Fitting a minibinder to the loops of a Streptomyces protease

A protein surface that mixes aromatic rings with charged side chains poses an awkward chemical problem. A binder gains by covering the rings, but every polar group it shields from water needs a new partner. Here that surface belongs to the nickel-type superoxide dismutase maturation protease of Streptomyces, and the binder is a 64-residue miniprotein. Every structure and binding outcome below comes from computational prediction rather than measurement.

The target sequence: MGWRVPFVVVEVYGPSMVPTLYEGDRLFVRYGAAVRPGDVVLLRHPFQQDLVVVKRAVERRRGGWWVLGDNGFNRTGDSEDFGSVPEELVLAVARLRYRPRRPDQRSLRARLSWAVSAVRPLLPDPAASSRLRAL

The starting binder: MYYVDVDIYVKLRSGETKEYHLRLRGSLKDPEIMSKDLSLVFKSVERIIEDFDVAKIKVVMKVR

Co-folded model of the target and the binder:
């Protein structure tokens, strides 16, 4: 029986979600959440065993989701390569992005200010789906 | 325990080709692992057929 905390933390690798996400960002993802157009999602790659990737679910298609990276200059490893992703392979919706800070800032005020500024919501953006596909 | 290499070759009517290379792990003690994974692979191939204008698909499987 798979019952988890409300979210799981994963780390971002690679440039495909720039500028939304950069390598080293931590994502707070909610497994089993309903996916909406414009959501940032965690998915299992359809054709690479055990590879998990982060993309934007830009369009619901019959039987799956058309997913794209946000980086207009790096459009590999998304649905243009492997087609829409079956629903079973879309694992979680990313709700928050946390960007780790360099360890050289140590005051309590600096840490609190950074933590507030380092955390950003990843809300669905229906217009982003249209903008991303137009590009 | 055994492995199956699955190579998928897709040719679009445009002339573009797509290749996918997977290694699936099987277990003689639990044969449903391989069956479940293959089912997901073929669902993904079905997405390719629906999303692109496909002329030909070739699937090669090798036991390792």
């Amino acid at each position: 029986m798979g019952w988890r905390v409300p979210f799981v933390v994963v780390e971002v690798y690679g440039p495909s979600m720039v500028p939304t996400l950069y390598e080293g960002d931590r994502l707070f993802v909610r497994y089993g959440a309903a996916v909406r157009p414009g959501d940032v999602v965690l998915l299992r790659h359809p054709f690479q065993q055990d590879l998990v990737v982060v993309k934007r679910a830009v369009e619901r298609r019959r039987g799956g989701w058309w997913v794209l990276g946000d980086n207009g200059f790096n459009r590999t490893g998304d649905s243009e390569d492997f087609g829409s992703v079956p629903e079973e392979l879309v694992l979680a919706v990313a709700r928050l992005r946390y960007r780790p800070r360099r360890p050289d800032q140590r005051s309590l005020r600096a840490r609190l200010s950074w933590a507030v500024s380092a955390v950003r919501p990843l809300l669905p953006d229906p217009a982003a789906s249209s903008r991303l596909r137009a590009l | 325990m055994y492995y199956v290499d699955v190579d998928i070759y897709v040719k679009l009517r445009s002339g573009e080709t797509k290749e996918y290379h997977l290694r699936l792990r099987g277990s003689l003690k639990d044969p449903e692992i391989m069956s479940k994974d293959l089912s997901l692979v073929f669902k993904s191939v079905e997405r390719i057929i629906e999303d692109f204008d496909v002329a030909k698909i070739k699937v090669v499987m090798k036991v390792r």

The binder meets the target with a helix and neighboring strands. Its I8, Y20, L22, S44, V45 and I48 surround target F47, while its R47, D51 and F52 reach the region around target W66 and S84. Each candidate is made from, and compared with, the best design so far, called the baseline.

The first candidate is S44D, and the predicted consequence for complex formation is a loss. On the binder's helix, aspartate touches target F47 as serine does, but binder I8 loses that ring, and contacts with target E88 and L89 thin out. A charge beside the ring may be costly.

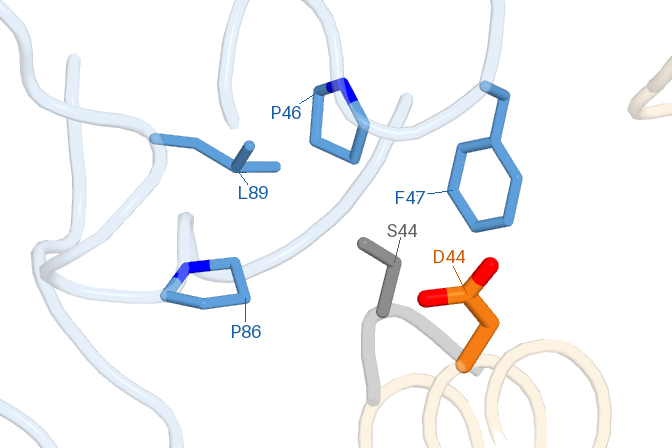
S44D near target P46, F47, P86 and L89, with the old side chain gray, the new one orange and target residues blue. Only one of the repeated predictions is pictured each time, with dashes for its possible hydrogen bonds; the discussion ignores those that don't recur across predictions.

Y20L is expected to weaken the complex greatly. The tyrosine, on the binder's second strand, lies against target F47 and F82 and hydrogen bonds to the backbone of target D81. With leucine, no reliable binding arrangement emerges, suggesting that it takes a ring to span this patch.

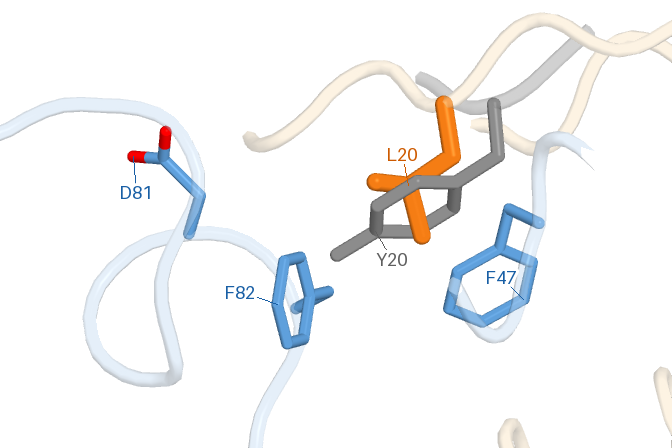
Y20L beside target F47, D81 and F82.

With L22W in place, the binder is predicted to bind far worse. The leucine, further along the same strand, rests on target F47, whereas the tryptophan version cannot be placed with confidence. The larger side chain is plausibly hard to accommodate.

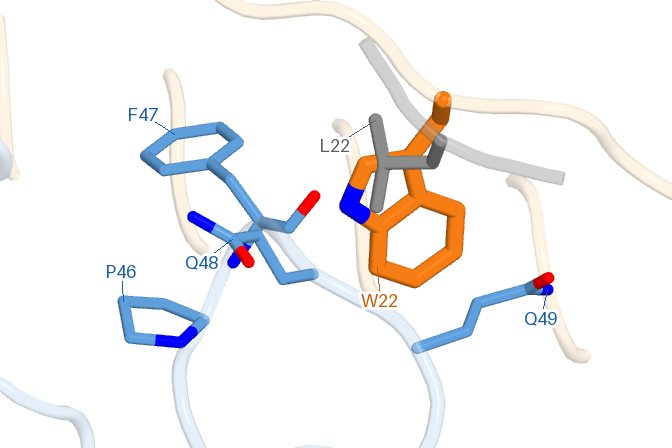
L22W beside target P46, F47, Q48 and Q49.

From what the model says, L22W/R23T likely diminishes binding. This time tryptophan settles against target P46, F47 and Q49, while binder position 23 only grazes target Q49 before and after. Touching more of the loop does not by itself make a better design.

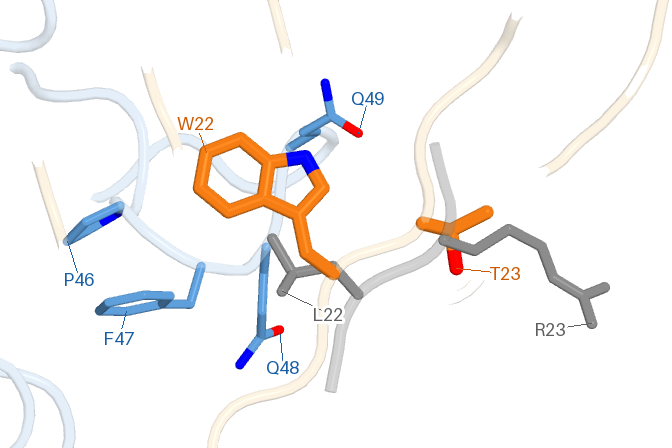
L22W/R23T along target residues P46 to Q49.

With R25K/L40W, the binder's predicted hold is about the same, so the baseline stays. On the helix, tryptophan trades leucine's contact with target E88 for target P86 and keeps target L89. Binder K43 loses its salt bridge to target E88, and strand position 25 stops brushing target Q49. Gains and losses may cancel.

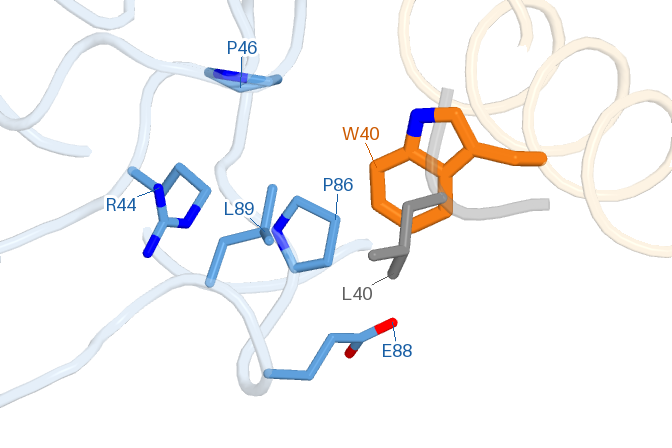
L40W near target P86, E88 and L89.

For Y20F/L40I, the computed result is a loss in binding. Phenylalanine keeps target F47 and F82 but lacks the hydroxyl that bonds to target D81. Isoleucine loses steady contact with the target, and binder K43's salt bridge also goes. Either edit could be responsible.

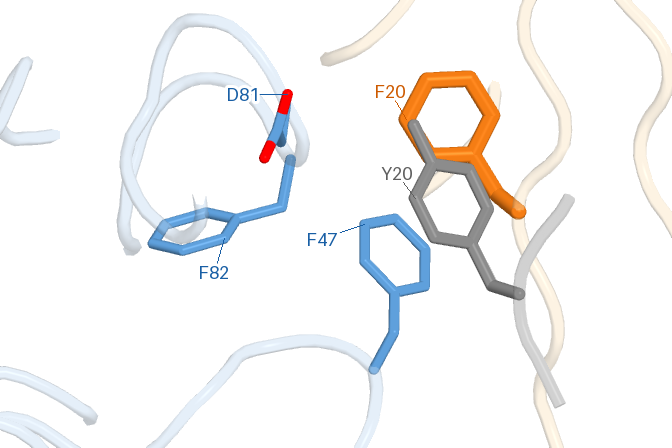
Y20F beside target F47, D81 and F82.

L22R/D51I is expected to weaken the complex severely, and no dependable arrangement appears. Binder D51, on the helix, normally forms a salt bridge with target R61 and hydrogen bonds to the backbone and side chain of target S84. Isoleucine's side chain can do neither, and arginine puts a charge where leucine meets target F47, so both edits are suspect.

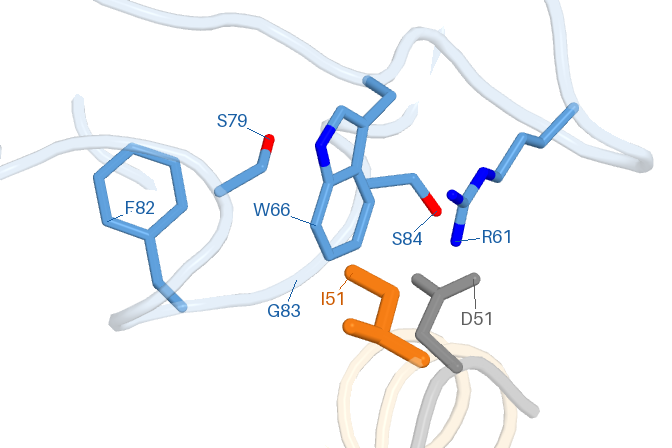
D51I, overlaid on the baseline pose, near target R61, W66 and S84.

Carrying R47K/E50P, the binder binds far worse in the model and finds no settled position. Binder R47 normally hydrogen bonds to the backbone of target R62 and lies along target G63, S84 and P86, while binder E50 merely skims target R62. Lysine lacks arginine's broad, flat tip, and proline may distort the helix.

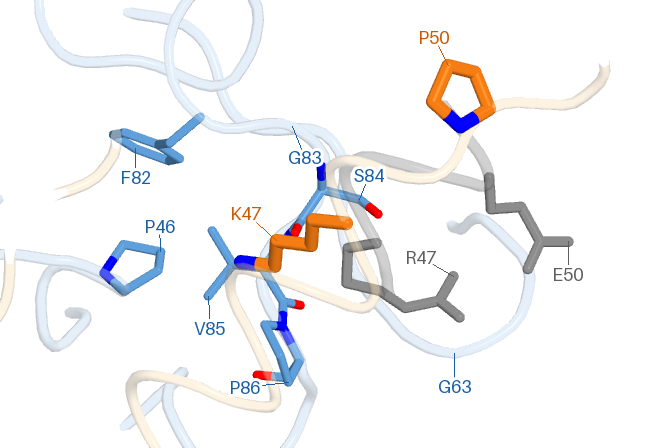
R47K/E50P, overlaid on the baseline pose, near target G63, S84 and P86.

The model suggests that K18Y/E50F diminishes binding. On the second strand, tyrosine gives up lysine's hydrogen bond to the backbone of target E80. Phenylalanine gains contact with target R62, but binder V45 slips off target F47. The new packing apparently fails to repay these losses.

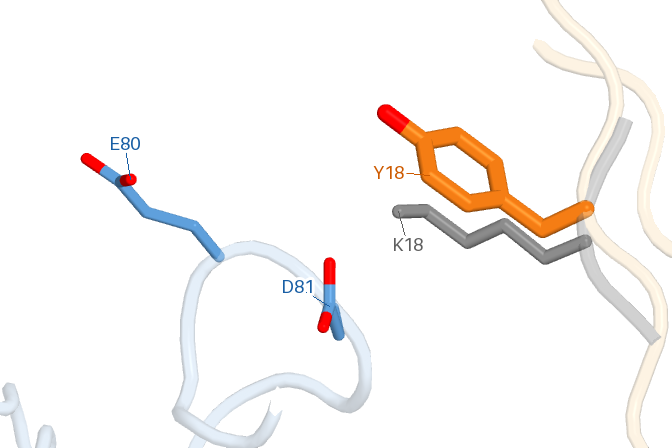
K18Y beside target E80 and D81.

With L24S/F52N, the predicted hold loosens sharply, leaving the binder's placement uncertain. Its strand residue L24 hardly reaches target Q49, but its loop residue F52 covers target W66 and G83. Losing that aromatic cover could explain the result, although serine might also unsettle the binder's fold.

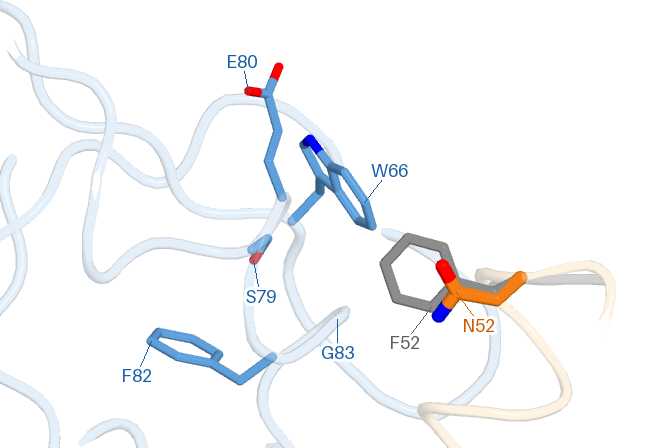
F52N, overlaid on the baseline pose, near target W66 and G83.

V45F brings a predicted loss in complex formation. Valine on the binder's helix sits against target F47, yet the larger phenylalanine scarcely touches it, and binder R47 loses target G63. Despite new contacts along the second strand, the ring seems to fit poorly in valine's space.

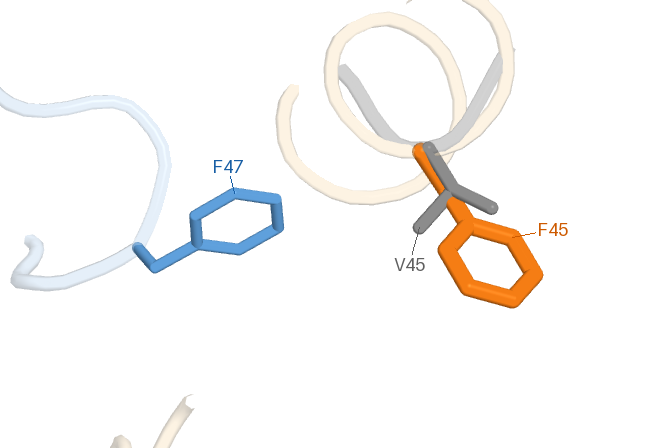
V45F beside target F47.

Y20F/D37K is expected to strengthen the complex, and both edits enter the baseline. Phenylalanine forgoes tyrosine's hydrogen bond but nestles against target F47, D81 and F82. On the helix, aspartate only brushes target R44 and Q49, whereas lysine makes a backbone hydrogen bond with target Q49. A positive charge may also suit this acidic site. Y20F fares worse alongside L40I, so its partner matters, but neither edit here is tested alone.

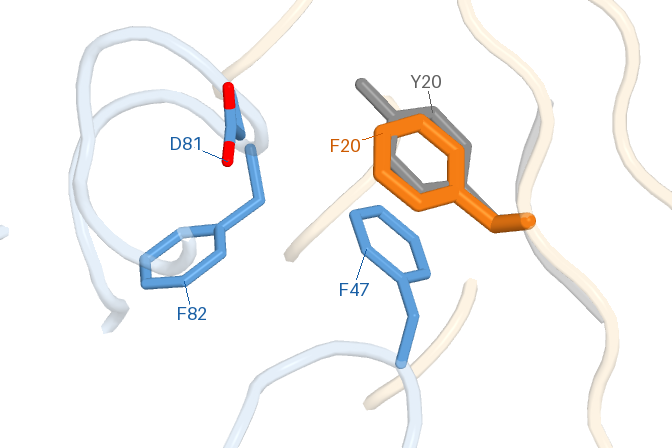
Y20F with target F47, D81 and F82.

With V41I/D51Q in place, modelled binding is far worse, with no trustworthy arrangement. Isoleucine enlarges a helix residue that lightly touches target F47 and Q49. Glutamine removes the charge that pairs with target R61 and lengthens the side chain that bonds to target S84. Either could disturb the fit.

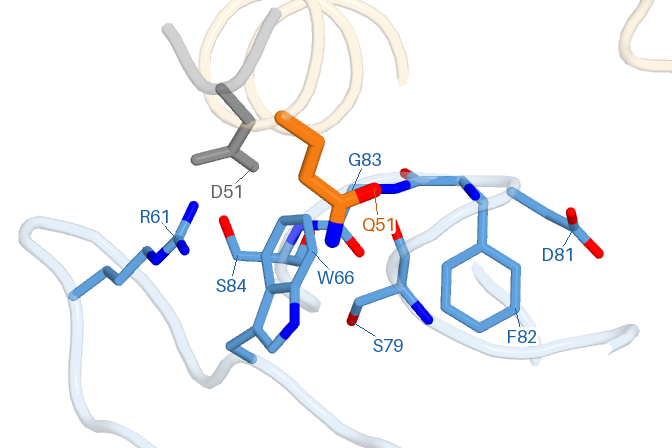
D51Q, overlaid on the baseline pose, near target R61, W66 and S84.

According to the model, R47Q/D51V likely diminishes binding a great deal. No clear docking emerges, perhaps because both edits strike one polar patch, where the original helix residues bond to target R61, R62 and S84. Glutamine is shorter than arginine, and valine's side chain cannot hydrogen bond.

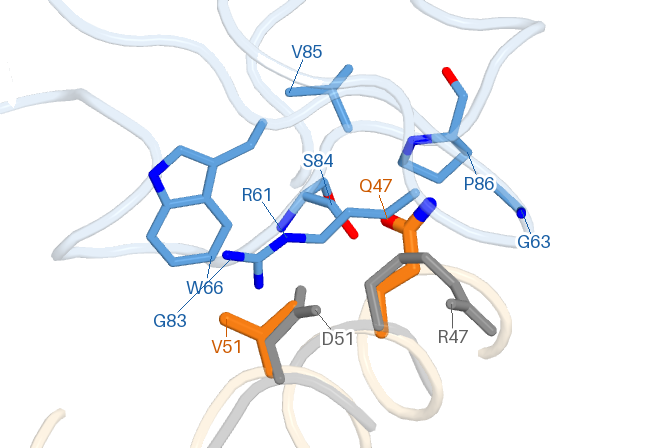
R47Q/D51V, overlaid on the baseline pose, near target R61, S84 and P86.

With L24I/K37I, the computed hold loosens drastically, and the complex is poorly defined. In the baseline, binder K37 has a backbone hydrogen bond with target Q49, which binder L24 only grazes. Isoleucine at 37 removes a charge and branches close to the helix backbone, possibly disturbing that contact, though the strand edit may contribute.

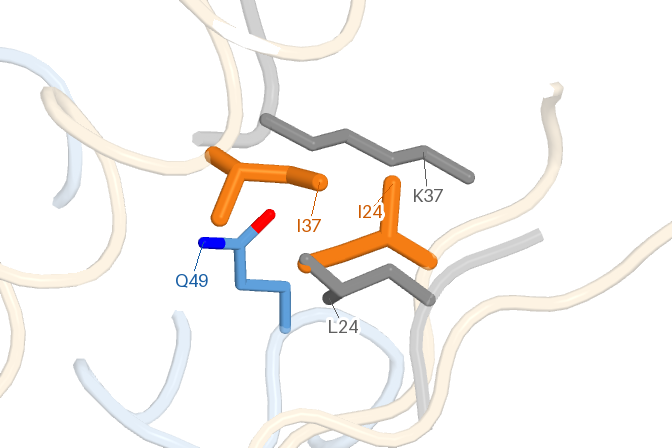
L24I/K37I, overlaid on the baseline pose, near target Q49.

For S27T/M34V, the predicted consequence is a gain in binding, and both edits are carried forward. Neither the binder's loop position 27 nor its helix position 34 touches the target steadily, before or after. Elsewhere, binder V41 closes onto target F47 and binder L40 leaves target L89. The contacts do not clearly explain the gain, which may be indirect.

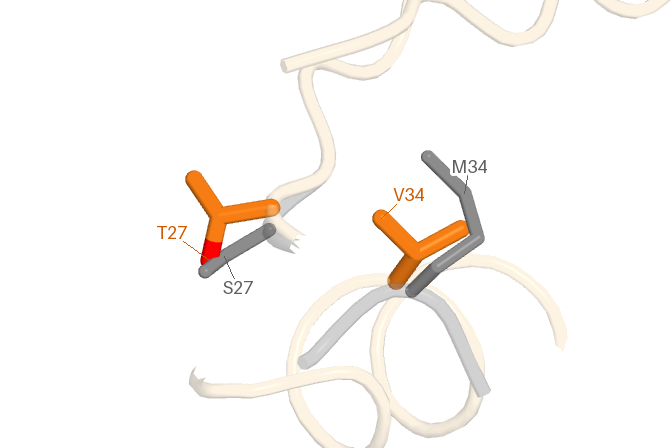
S27T/M34V, with no target residue close enough to draw.

D51Q is expected to weaken the complex greatly. Aspartate's links to target R61, W66 and S84 give way to an uncertain placement. Because the edit stands alone, it shows that even a polar replacement here is enough to spoil the prediction. Aspartate's charge, its short reach or both probably matter.

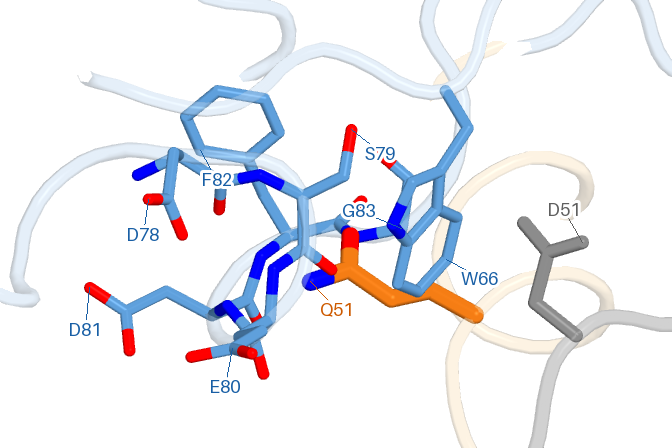
D51Q, overlaid on the baseline pose, near target W66, F82 and G83.

With L22S in place, the binder is predicted to bind better, and this becomes the baseline. Leucine's nonpolar contact with target F47 is replaced by a hydrogen bond to that residue's backbone. Given the results with tryptophan, this strand position seems to suit a small side chain that can pair with the edge of the loop.

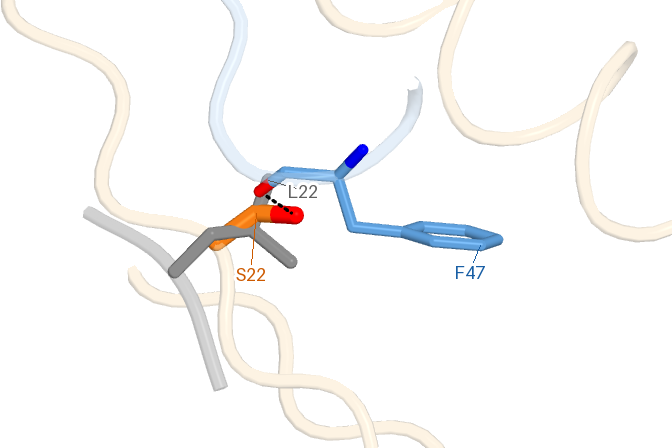
L22S beside target F47.

With H21K/D51Q, the modelled hold loosens sharply, and no convincing arrangement remains. Binder H21, on the second strand, only skims target F47 and Q48, while glutamine again removes the salt bridge to target R61. D51Q alone does similar damage, so little can be inferred about H21K.

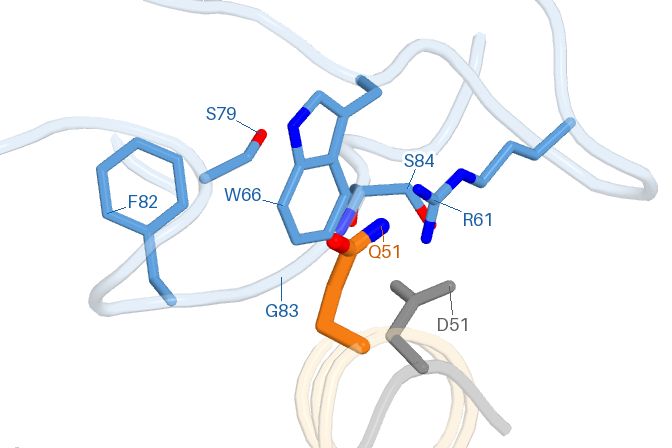
D51Q, overlaid on the baseline pose, near target R61, G83 and S84.

The best design combines Y20F/L22S/S27T/M34V/D37K. It has a confidently modelled interface and is predicted to bind far better than the start.

Its sequence: MYYVDVDIYVKLRSGETKEFHSRLRGTLKDPEIVSKKLSLVFKSVERIIEDFDVAKIKVVMKVR

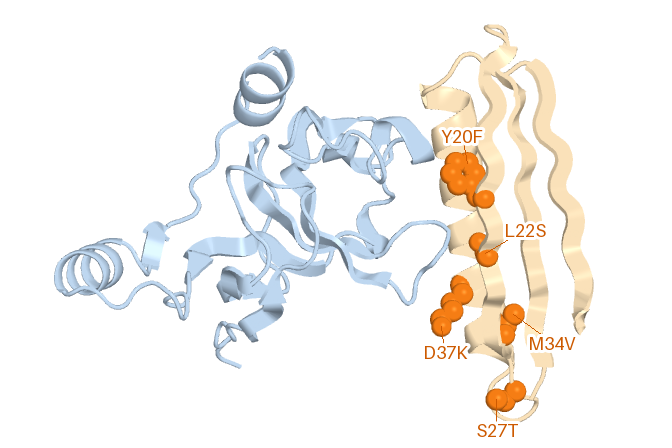
The final complex, with the target pale blue, the binder pale orange and side chains that differ from the start as orange spheres.

The predictions favor a close, mostly nonpolar cradle for target F47, built from binder I8, F20, V41, S44, V45 and I48. Binder position 20 appears to need an aromatic ring that also reaches target F82, while position 22 does best with a small hydrogen bonding side chain.

They also favor keeping the neighboring polar anchor: binder D51 paired with target R61 and S84, binder R47 bonded to target R62 and S84, and binder F52 covering target W66 beside them. Around the rim, the best design meets acidic stretches with lysines. Binder K37 and K43 form salt bridges with target D50 and E88 respectively, and binder K18 bonds to the backbone of target E80 and D81.

On the binder, the predictions argue against aspartate at 44, leucine at 20, bulky rings at 22 or 45, and replacing the aspartate at 51.